# Substitutions in an antibody Fv directed at a DUF427 protein

The target was a DUF427 domain-containing protein from Pseudomonadota. Its site consisted mostly of loops, with a central Gly-Ala-Met-Pro-Pro stretch lying against both antibody chains.

Target sequence: MTGPSITITPNPHRIRVMLGGTIVAETTRALTLREGAMPPVLYIPREDAEMDLFARTAHRTHCPHKGDASYFSLTAGGVERANAVWSYETPFPAVAAIKDHLAFYPGKVDAIEEFED

Starting Fv: VH: DVQLQESGPSLVKPSQTLSLTCSVTGDSVSDDGWSWIRKFPGNRLEYMGYVNHDGYTFYNPSLKSRISITRDTSKNQYYLDLNSVTTEDTATYYCANIGLEYWGQGTLVTVSA VL: DIVLTQSPATLSVTPGNSVSLSCRASQSILDNLHWYQQKSHESPRLLIKAASELESGIPSRFSGSGSGTDFTLSINSVETEDFGMYFCQQSRTHPMTFGGGTKLEIK

Modelled complex:
């Protein structure tokens, strides 16, 4: 395994994800996942997302460090983004904390906003 | 041991496309994300973009639609294409994994008429 | 873009002495600050991640501290192999950016 160690910590800030002028998720319980010097990835609990806007797809990927990811397309405000969201529903034990959380590709949403207050 | 090696031309004319290859050994290109970074004369480093293990790409907005990063998992390689180059694109180009832990040696590309 | 300002630009030191290198961010990046070493004719080498986490294989004389906007790389008892360029890099906000570097040179 050549990848860096992974750390997962609670994000202390309010996180908001926007698409089509719509808030598709907003949470104060996001997790920050870090791998090496990569930009952190925010993992958002499904309870804090407007899941009616998310449609599960047949797309799958495998991360050798996290496991198999399931995918959702996102439709909001008349805008559709295919496979914009991934989620580890059976993560490896080392990253179990992100189980069933949602992560968003920055280029497939309008914004992922982090409010320091 | 993960090793990365850049290859491609050392001289490119203005308005042409700069095309570089990174050959990866000791890991599979499909098992990580892969970046391009460049260092200008005067020691300024610029993060150019990445392609992730799932095929998703991110590009620095400063490069806009000029940049393309692709991969060929059967050759265990990934690539940089930078269109419409100018002398300001003269730099040493590095490939690296997405976590910036493993870097290639770097290759100097000069853009000159 | 987040600007990282490194100081001093050049730091001359006699081997055996200790030094500190500064990196200041134009806005808070929390602990999303990483340090690299680059010697002449070599590629960058990751030293410190997340402000203070020493990368595997890096000597313990290197340490990092800080959060928010002000960060420090410390080298206790500088050795001759430590001379070269040092860069900070932030990963808080896209695009990721690097500082302008500090050159550590023999006095």
């Amino acid at each position: 395994m050549t990848g860096p160690s992974i750390t997962i910590t609670p994000n202390p800030h309010r996180i908001r994800v926007m698409l089509g002028g719509t808030i598709v998720a907003e949470t104060t319980r996001a997790l920050t996942l870090r791998e090496g010097a990569m930009p952190p990835v925010l993992y958002i609990p499904r309870e804090d997302a407007e899941m009616d806007l998310f449609a599960r797809t047949a797309h799958r990927t495998h991360c050798p460090h996290k496991g198999d990811a399931s995918y959702f397309s996102l439709t909001a405000g008349g805008v559709e983004r295919a496979n914009a969201v991934w989620s580890y529903e059976t993560p490896f034990p080392a990253v179990a904390a992100i189980k069933d959380h949602l992560a968003f590709y920055p280029g497939k949403v309008d914004a992922i906003e982090e409010f320091e207050d | 041991d993960v090793q990365l090696q850049e290859s491609g031309p050392s001289l490119v004319k203005p308005s042409q496309t700069l095309s570089l290859t990174c050959s990866v050994t000791g890991d599979s290109v499909s098992d990580d994300g892969w970046s391009w970074i460049r260092k200008f004369p005067g020691n300024r480093l610029e993060y150019m973009g990445y392609v992730n293990h799932d095929g998703y790409t991110f590009y620095n907005p400063s490069l806009k639609s000029r940049i393309s990063i692709t991969r060929d998992t059967s050759k265990n390689q990934y690539y940089l294409d930078l269109n419409s180059v100018t002398t300001e694109d003269t730099a040493t180009y590095y490939c690296a994994n997405i976590g910036l832990e493993y870097w290639g040696q770097g290759t100097l590309v000069t853009v000159s008429a | 873009d987040i600007v990282l300002t490194q100081s001093p630009a050049t730091l001359s030191v006699t081997p055996g002495n200790s030094v500190s290198l500064s990196c200041r961010a134009s806005q808070s990046i929390l602990d999303n600050l990483h340090w690299y070493q680059q010697k002449s004719h070599e590629s960058p080498r990751l030293l410190i991640k997340a402000a203070s986490e020493l990368e595997s294989g890096i000597p313990s004389r290197f340490s990092g501290s800080g959060s928010g906007t002000d960060f420090t790389l410390s080298i206790n008892s500088v050795e001759t192999e430590d001379f070269g360029m040092y860069f900070c890099q932030q990963s808080r906000t896209h695009p990721m950016t690097f500082g302008g570097g500090t050159k550590l040179e023999i006095k």

All structures and binding outcomes described here were predicted by computation, and none came from an assay. Binder residues are labelled HC (heavy chain) or LC (light chain) and numbered sequentially along each chain.

In the starting model, the third complementarity-determining regions (CDR-H3 and CDR-L3) met target Ala37 to Pro39. CDR-H2 lay against target Thr61, Cys63 and Tyr105, while the light chain formed salt bridges with target Arg34 and Glu114. Each variant was built from, and compared with, the best design so far, termed the incumbent.

## CDR-H2 and the central target loop

HC p.Asp54Lys was predicted to destabilize the complex. The CDR-H2 aspartate had rested against target Thr61 and Tyr105 and hydrogen-bonded to target Tyr71 and Tyr105. The variant could not be placed reliably on the target and was dropped. The greater length of lysine, its positive charge, or both may have suited this patch poorly.

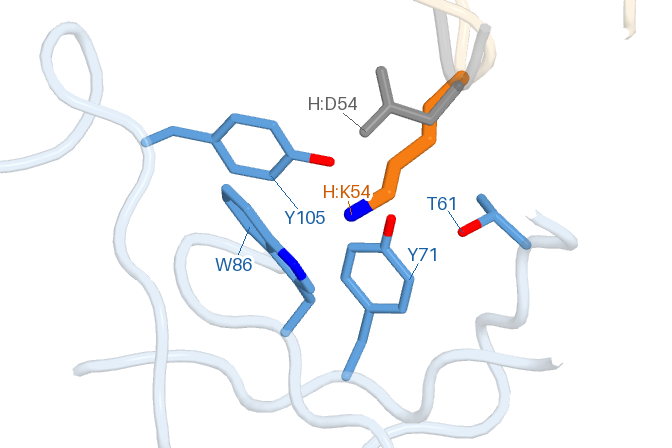
HC p.Asp54Lys overlaid on the incumbent's pose near target Thr61, Tyr71 and Tyr105, with the old side chain gray, the new one orange and target residues blue. Each close-up shows one of several predicted models, with close polar atoms joined by dashes; the text goes by what most predictions agree on, which may be fewer bonds.

HC p.Asp27Ser/HC p.Gly99Ala/LC p.Leu30Ile left computed binding essentially unchanged and was not retained. HC Ser27 gave up a marginal contact with target Thr2, and LC Ile30 only grazed target His13, where leucine had packed. HC Ala99 kept the main-chain hydrogen bond to target Ala37, suggesting room for a small side chain. New hydrogen bonds elsewhere, including one from LC Gln89 to the target Ala37 backbone, brought no net benefit.

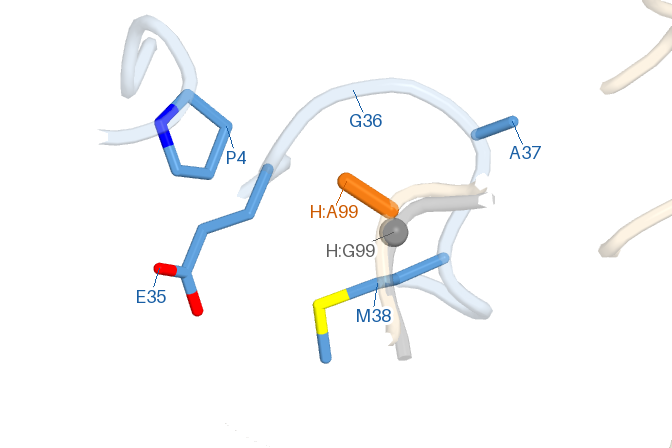
HC p.Gly99Ala beside target Pro4 and Glu35 to Met38.

LC p.Asn32Trp/LC p.Gln89Met/LC p.Met96Trp came out behind in the prediction. In the incumbent, LC Asn32 hydrogen-bonded to target Arg34, LC Gln89 brushed target Ala37, and LC Met96 lay against target Pro39. No dependable binding mode emerged. Two tryptophans may have crowded the central loop, although the three effects could not be separated.

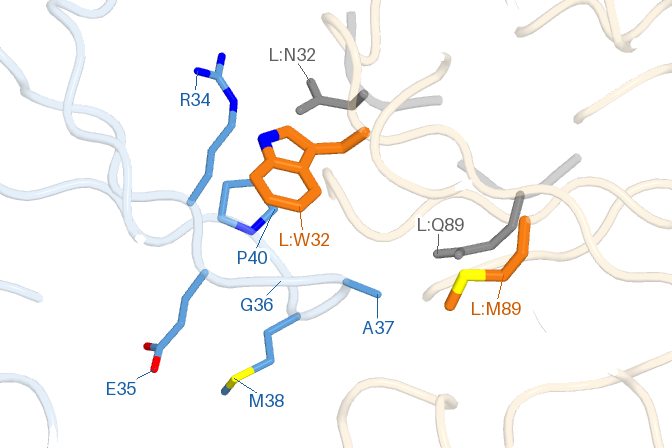
LC p.Asn32Trp/LC p.Gln89Met with target Arg34 to Met38 and Pro40.

LC p.Met96Arg was also disfavored by the calculation. It replaced the flexible, nonpolar CDR-L3 partner of target Pro39 with a charged group, and the position of the Fv became uncertain. A plausible cause was the cost of burying arginine against a proline ring, which offers no compensating charge.

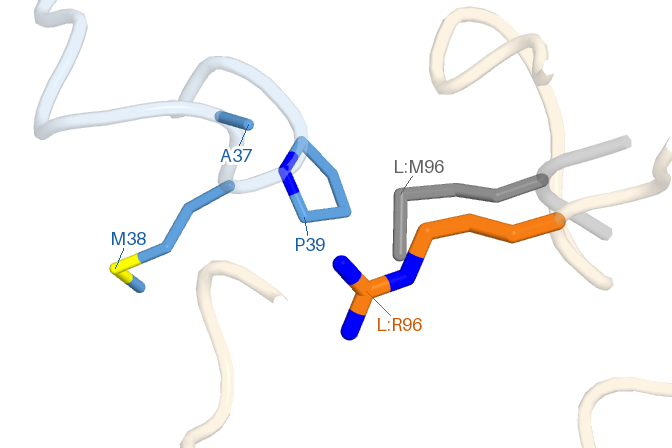
LC p.Met96Arg next to target Ala37, Met38 and Pro39.

HC p.Asp54Pro was predicted to be tolerated, matching the incumbent without replacing it. Proline stayed against target Thr61 but lost the contacts with target Tyr71 and Tyr105. Hydrogen bonds appeared from HC Asp31, His53 and Glu101 to target His65, His62 and Ser5, respectively, and may have compensated. A compact residue thus seemed able to serve here without a negative charge.

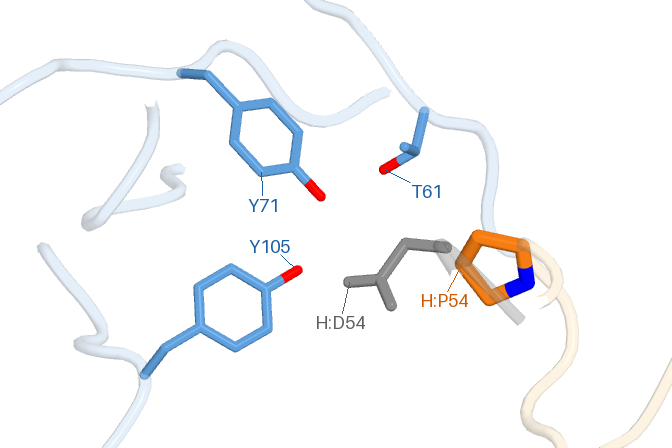
HC p.Asp54Pro with target Thr61, Tyr71 and Tyr105.

## CDR-L3, CDR-H3 and the CDR-L1 flank

With LC p.Pro95His, computed binding went up sharply, and the variant became the incumbent. Neither residue made a persistent target contact. Nearby in CDR-L3, however, LC Gln89 gained a hydrogen bond to the target Ala37 backbone, and LC Ser91 settled against target Met38. Removing the backbone constraint of proline may have let the loop fit better, an indirect explanation that the contacts alone could not establish.

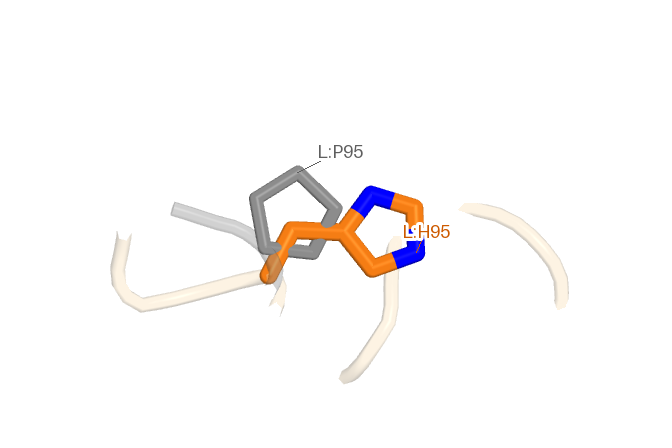
LC p.Pro95His, with no target residue close enough to be drawn.

HC p.Gly99Ser was predicted to stabilize the complex further and was carried forward. The main-chain hydrogen bond to target Ala37 persisted, and no new contact explained the gain. Because serine is less flexible than glycine, it may have helped hold CDR-H3 in its bound shape.

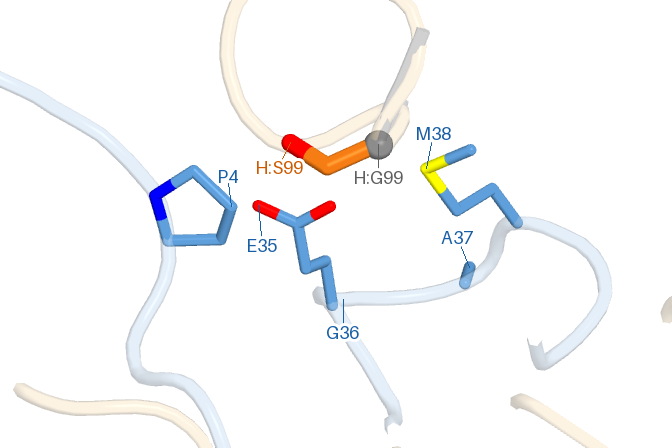
HC p.Gly99Ser near target Pro4 and the loop around Ala37.

LC p.Leu30Glu was predicted to be strongly damaging. In the incumbent, this CDR-L1 leucine lay against target His13 and Glu116. Glutamate kept only a glancing contact with the histidine, and HC Leu100 lost its packing against target Ala37. Since the earlier isoleucine variant had loosened contact here without a net penalty, repulsion from target Glu114 and Glu116 seemed a likelier cause than looser packing alone.

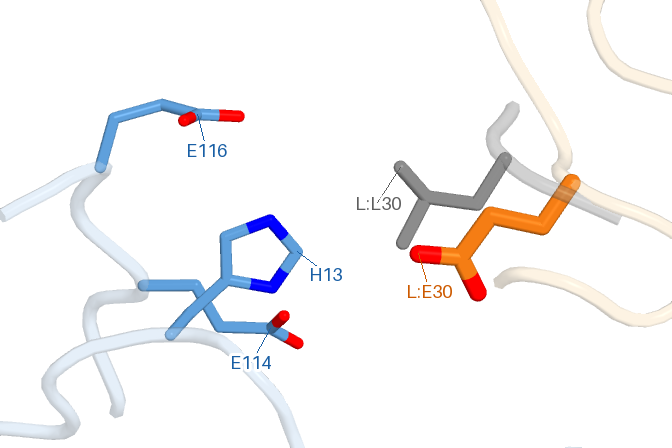
LC p.Leu30Glu facing target His13, Glu114 and Glu116.

Computed binding went down steeply with HC p.Ser99Asn. Asparagine leaned on target Gly36, and the main-chain bond to target Ala37 disappeared. HC Leu100 and LC Leu30 also lost their packing, although HC Tyr50 reached target Met38. A space that accepted glycine, alanine and serine was probably too tight for the larger amide, shifting the wider interface.

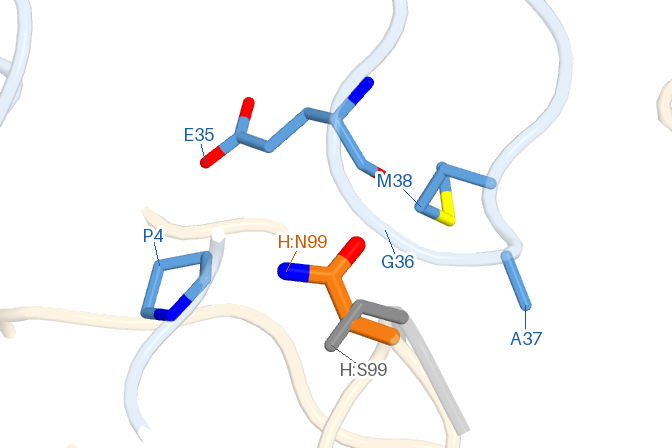
HC p.Ser99Asn alongside target Pro4 and Glu35 to Met38.

## The target Tyr105 loop and the charged rim

HC p.Asp31Glu/HC p.Tyr56Lys/LC p.Arg92Asp came out far behind in the prediction, with no reliable bound arrangement. HC Asp31 had contacted target Pro64, HC Tyr56 had engaged target Tyr105 and Gly107, and LC Arg92 had formed salt bridges with target Glu114 and Glu116. Losing the tyrosine and placing an acid near two glutamates were both plausible causes, but this variant isolated neither.

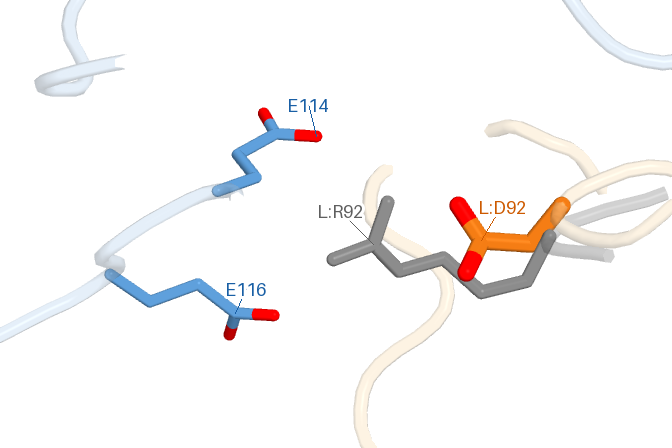
LC p.Arg92Asp overlaid on the incumbent's pose beside target Glu114 and Glu116.

The calculation strongly disfavored HC p.Tyr56Phe. The ring still lay against target Tyr105, but without the hydroxyl the hydrogen bond to the target Gly107 backbone was gone. Neighboring HC Asp54 also stopped packing against target Tyr105. So large an effect from one oxygen atom suggested that this bond helped anchor CDR-H2.

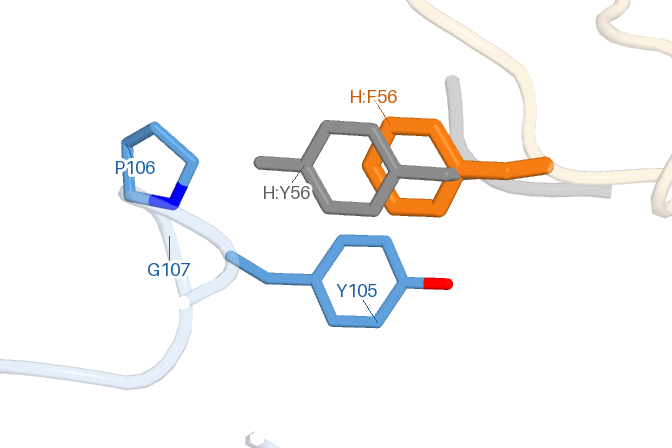
HC p.Tyr56Phe with target Tyr105, Pro106 and Gly107.

LC p.Asp31Glu/LC p.Arg92Lys/LC p.His94Asn was predicted to be advantageous, and all three substitutions entered the incumbent. LC position 31 lost its salt bridge to target Arg34, LC position 92 lost those to target Glu114 and Glu116, and LC Asn94 only skimmed target Pro39 and Pro106, where histidine had packed. These weaker contacts did not explain the gain. Exposed salt bridges often contribute little because water competes for the charges, which may have made them expendable.

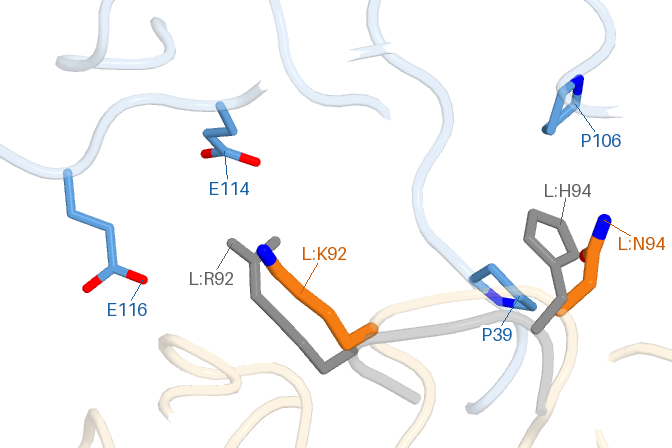
LC p.Arg92Lys/LC p.His94Asn near target Pro39, Pro106, Glu114 and Glu116.

## The heavy-chain loops and the target N-terminus

HC p.Asp31Gly was neutral in the prediction, so the incumbent stood. Packing between the CDR-H1 aspartate and target Pro64 gave way to faint contacts with target Pro64 and His65. This side chain apparently contributed little.

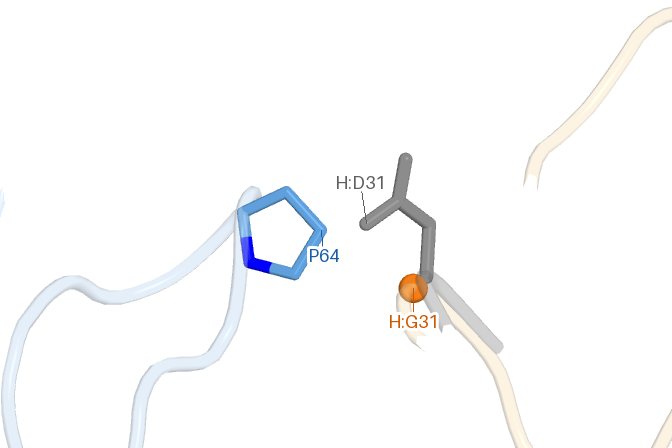
HC p.Asp31Gly beside target Pro64.

HC p.Asp54Glu/HC p.Ile98Val/LC p.Asn32Arg was predicted to destabilize the complex severely, and its binding geometry was unresolved. The substitutions lengthened the acid beside target Thr61 and Tyr105, shortened the hydrophobic partner of target Met38, and put a long cation where asparagine had bonded to target Arg34 and touched target Pro40. Crowding, lost packing or charge repulsion could each have contributed.

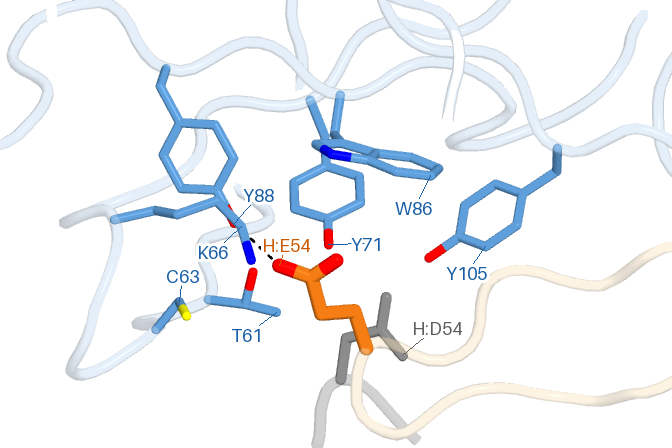
HC p.Asp54Glu among target residues including Thr61, Lys66, Tyr71 and Tyr105.

Computed binding went down with HC p.His53Gln/HC p.Tyr56Gln/LC p.Lys49Tyr. HC Gln53 kept the bond to the target His62 backbone but left target Cys63, while HC Gln56 stayed against target Tyr105 but lost the bond to target Gly107. HC Asp54 exchanged packing for new hydrogen bonds, and LC Ser28 lost its bond to target Glu116. In the framework, LC Tyr49 retained contact with target Gly36, added target Ser5 and Thr7, and bonded to the target Ile6 backbone. The decline despite these additions was consistent with the earlier sensitivity of HC Tyr56, though not attributable to it alone.

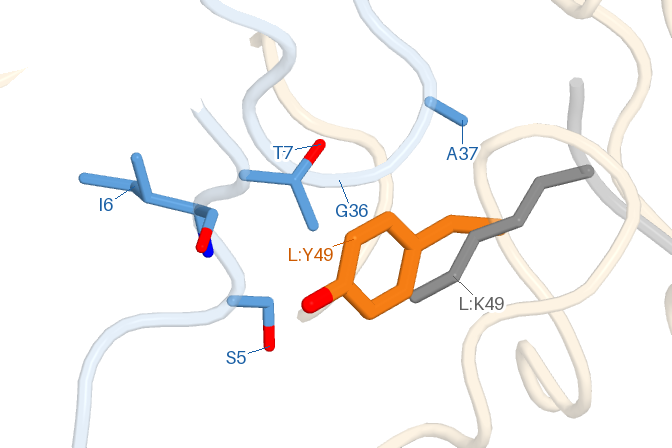
LC p.Lys49Tyr with target Ser5 to Thr7, Gly36 and Ala37.

HC p.Glu101Asp was predicted to be tolerated, with no clear change, and was not adopted. The CDR-H3 glutamate had only light contact with target Pro4 and Gly36, and the shorter aspartate kept the former. Little seemed to depend on the reach of this acid.

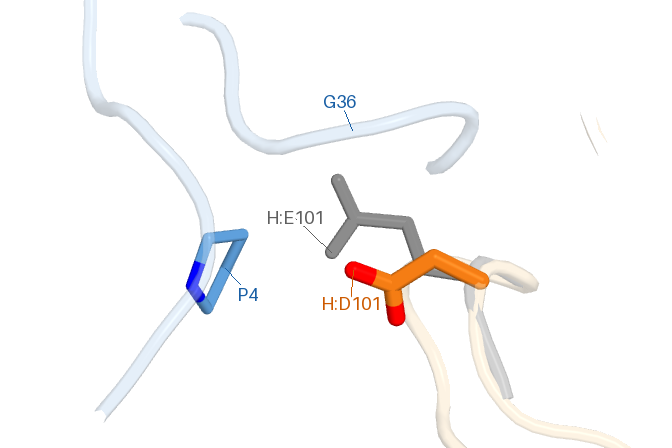
HC p.Glu101Asp near target Pro4 and Gly36.

## The interface as a whole

The best design carried HC p.Gly99Ser/LC p.Asp31Glu/LC p.Arg92Lys/LC p.His94Asn/LC p.Pro95His. It came out far ahead of the starting Fv in the prediction, with a confidently modelled interface.

Final Fv: VH: DVQLQESGPSLVKPSQTLSLTCSVTGDSVSDDGWSWIRKFPGNRLEYMGYVNHDGYTFYNPSLKSRISITRDTSKNQYYLDLNSVTTEDTATYYCANISLEYWGQGTLVTVSA VL: DIVLTQSPATLSVTPGNSVSLSCRASQSILENLHWYQQKSHESPRLLIKAASELESGIPSRFSGSGSGTDFTLSINSVETEDFGMYFCQQSKTNHMTFGGGTKLEIK

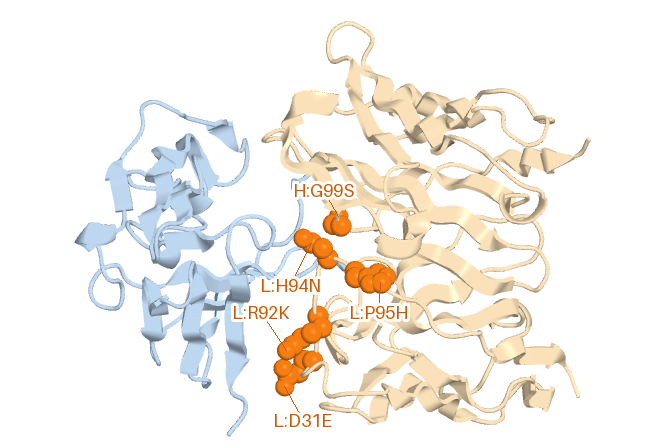
The final complex, with the target pale blue, the binder pale orange and side chains that differ from the start as orange spheres.

The predictions favored a binder that fitted closely around target Gly36 to Pro40. HC Ser99, LC Gln89 and LC Ser91 hydrogen-bonded to the backbone of this loop, nonpolar HC Ile98, HC Leu100 and LC Met96 packed against it, and LC Asn32 bonded to nearby target Arg34. HC position 99 called for a small residue, with serine the best tried. Histidine was much preferred to proline at LC position 95, despite making no lasting target contact.

In CDR-H2, the calculation favored tyrosine at HC position 56, offering a ring to target Tyr105 and a hydroxyl to target Gly107, and a compact aspartate or proline at HC position 54. On the light-chain flank, it favored a nonpolar residue at LC position 30. HC positions 31 and 101 were more permissive, and the rim salt bridges appeared dispensable.

The changes predicted to be worth avoiding were loss of the HC Tyr56 hydroxyl, asparagine at HC position 99, lysine at HC position 54, glutamate at LC position 30 and arginine at LC position 96. Bulky residues at LC position 32 were also suspect, although they were tested only alongside other substitutions.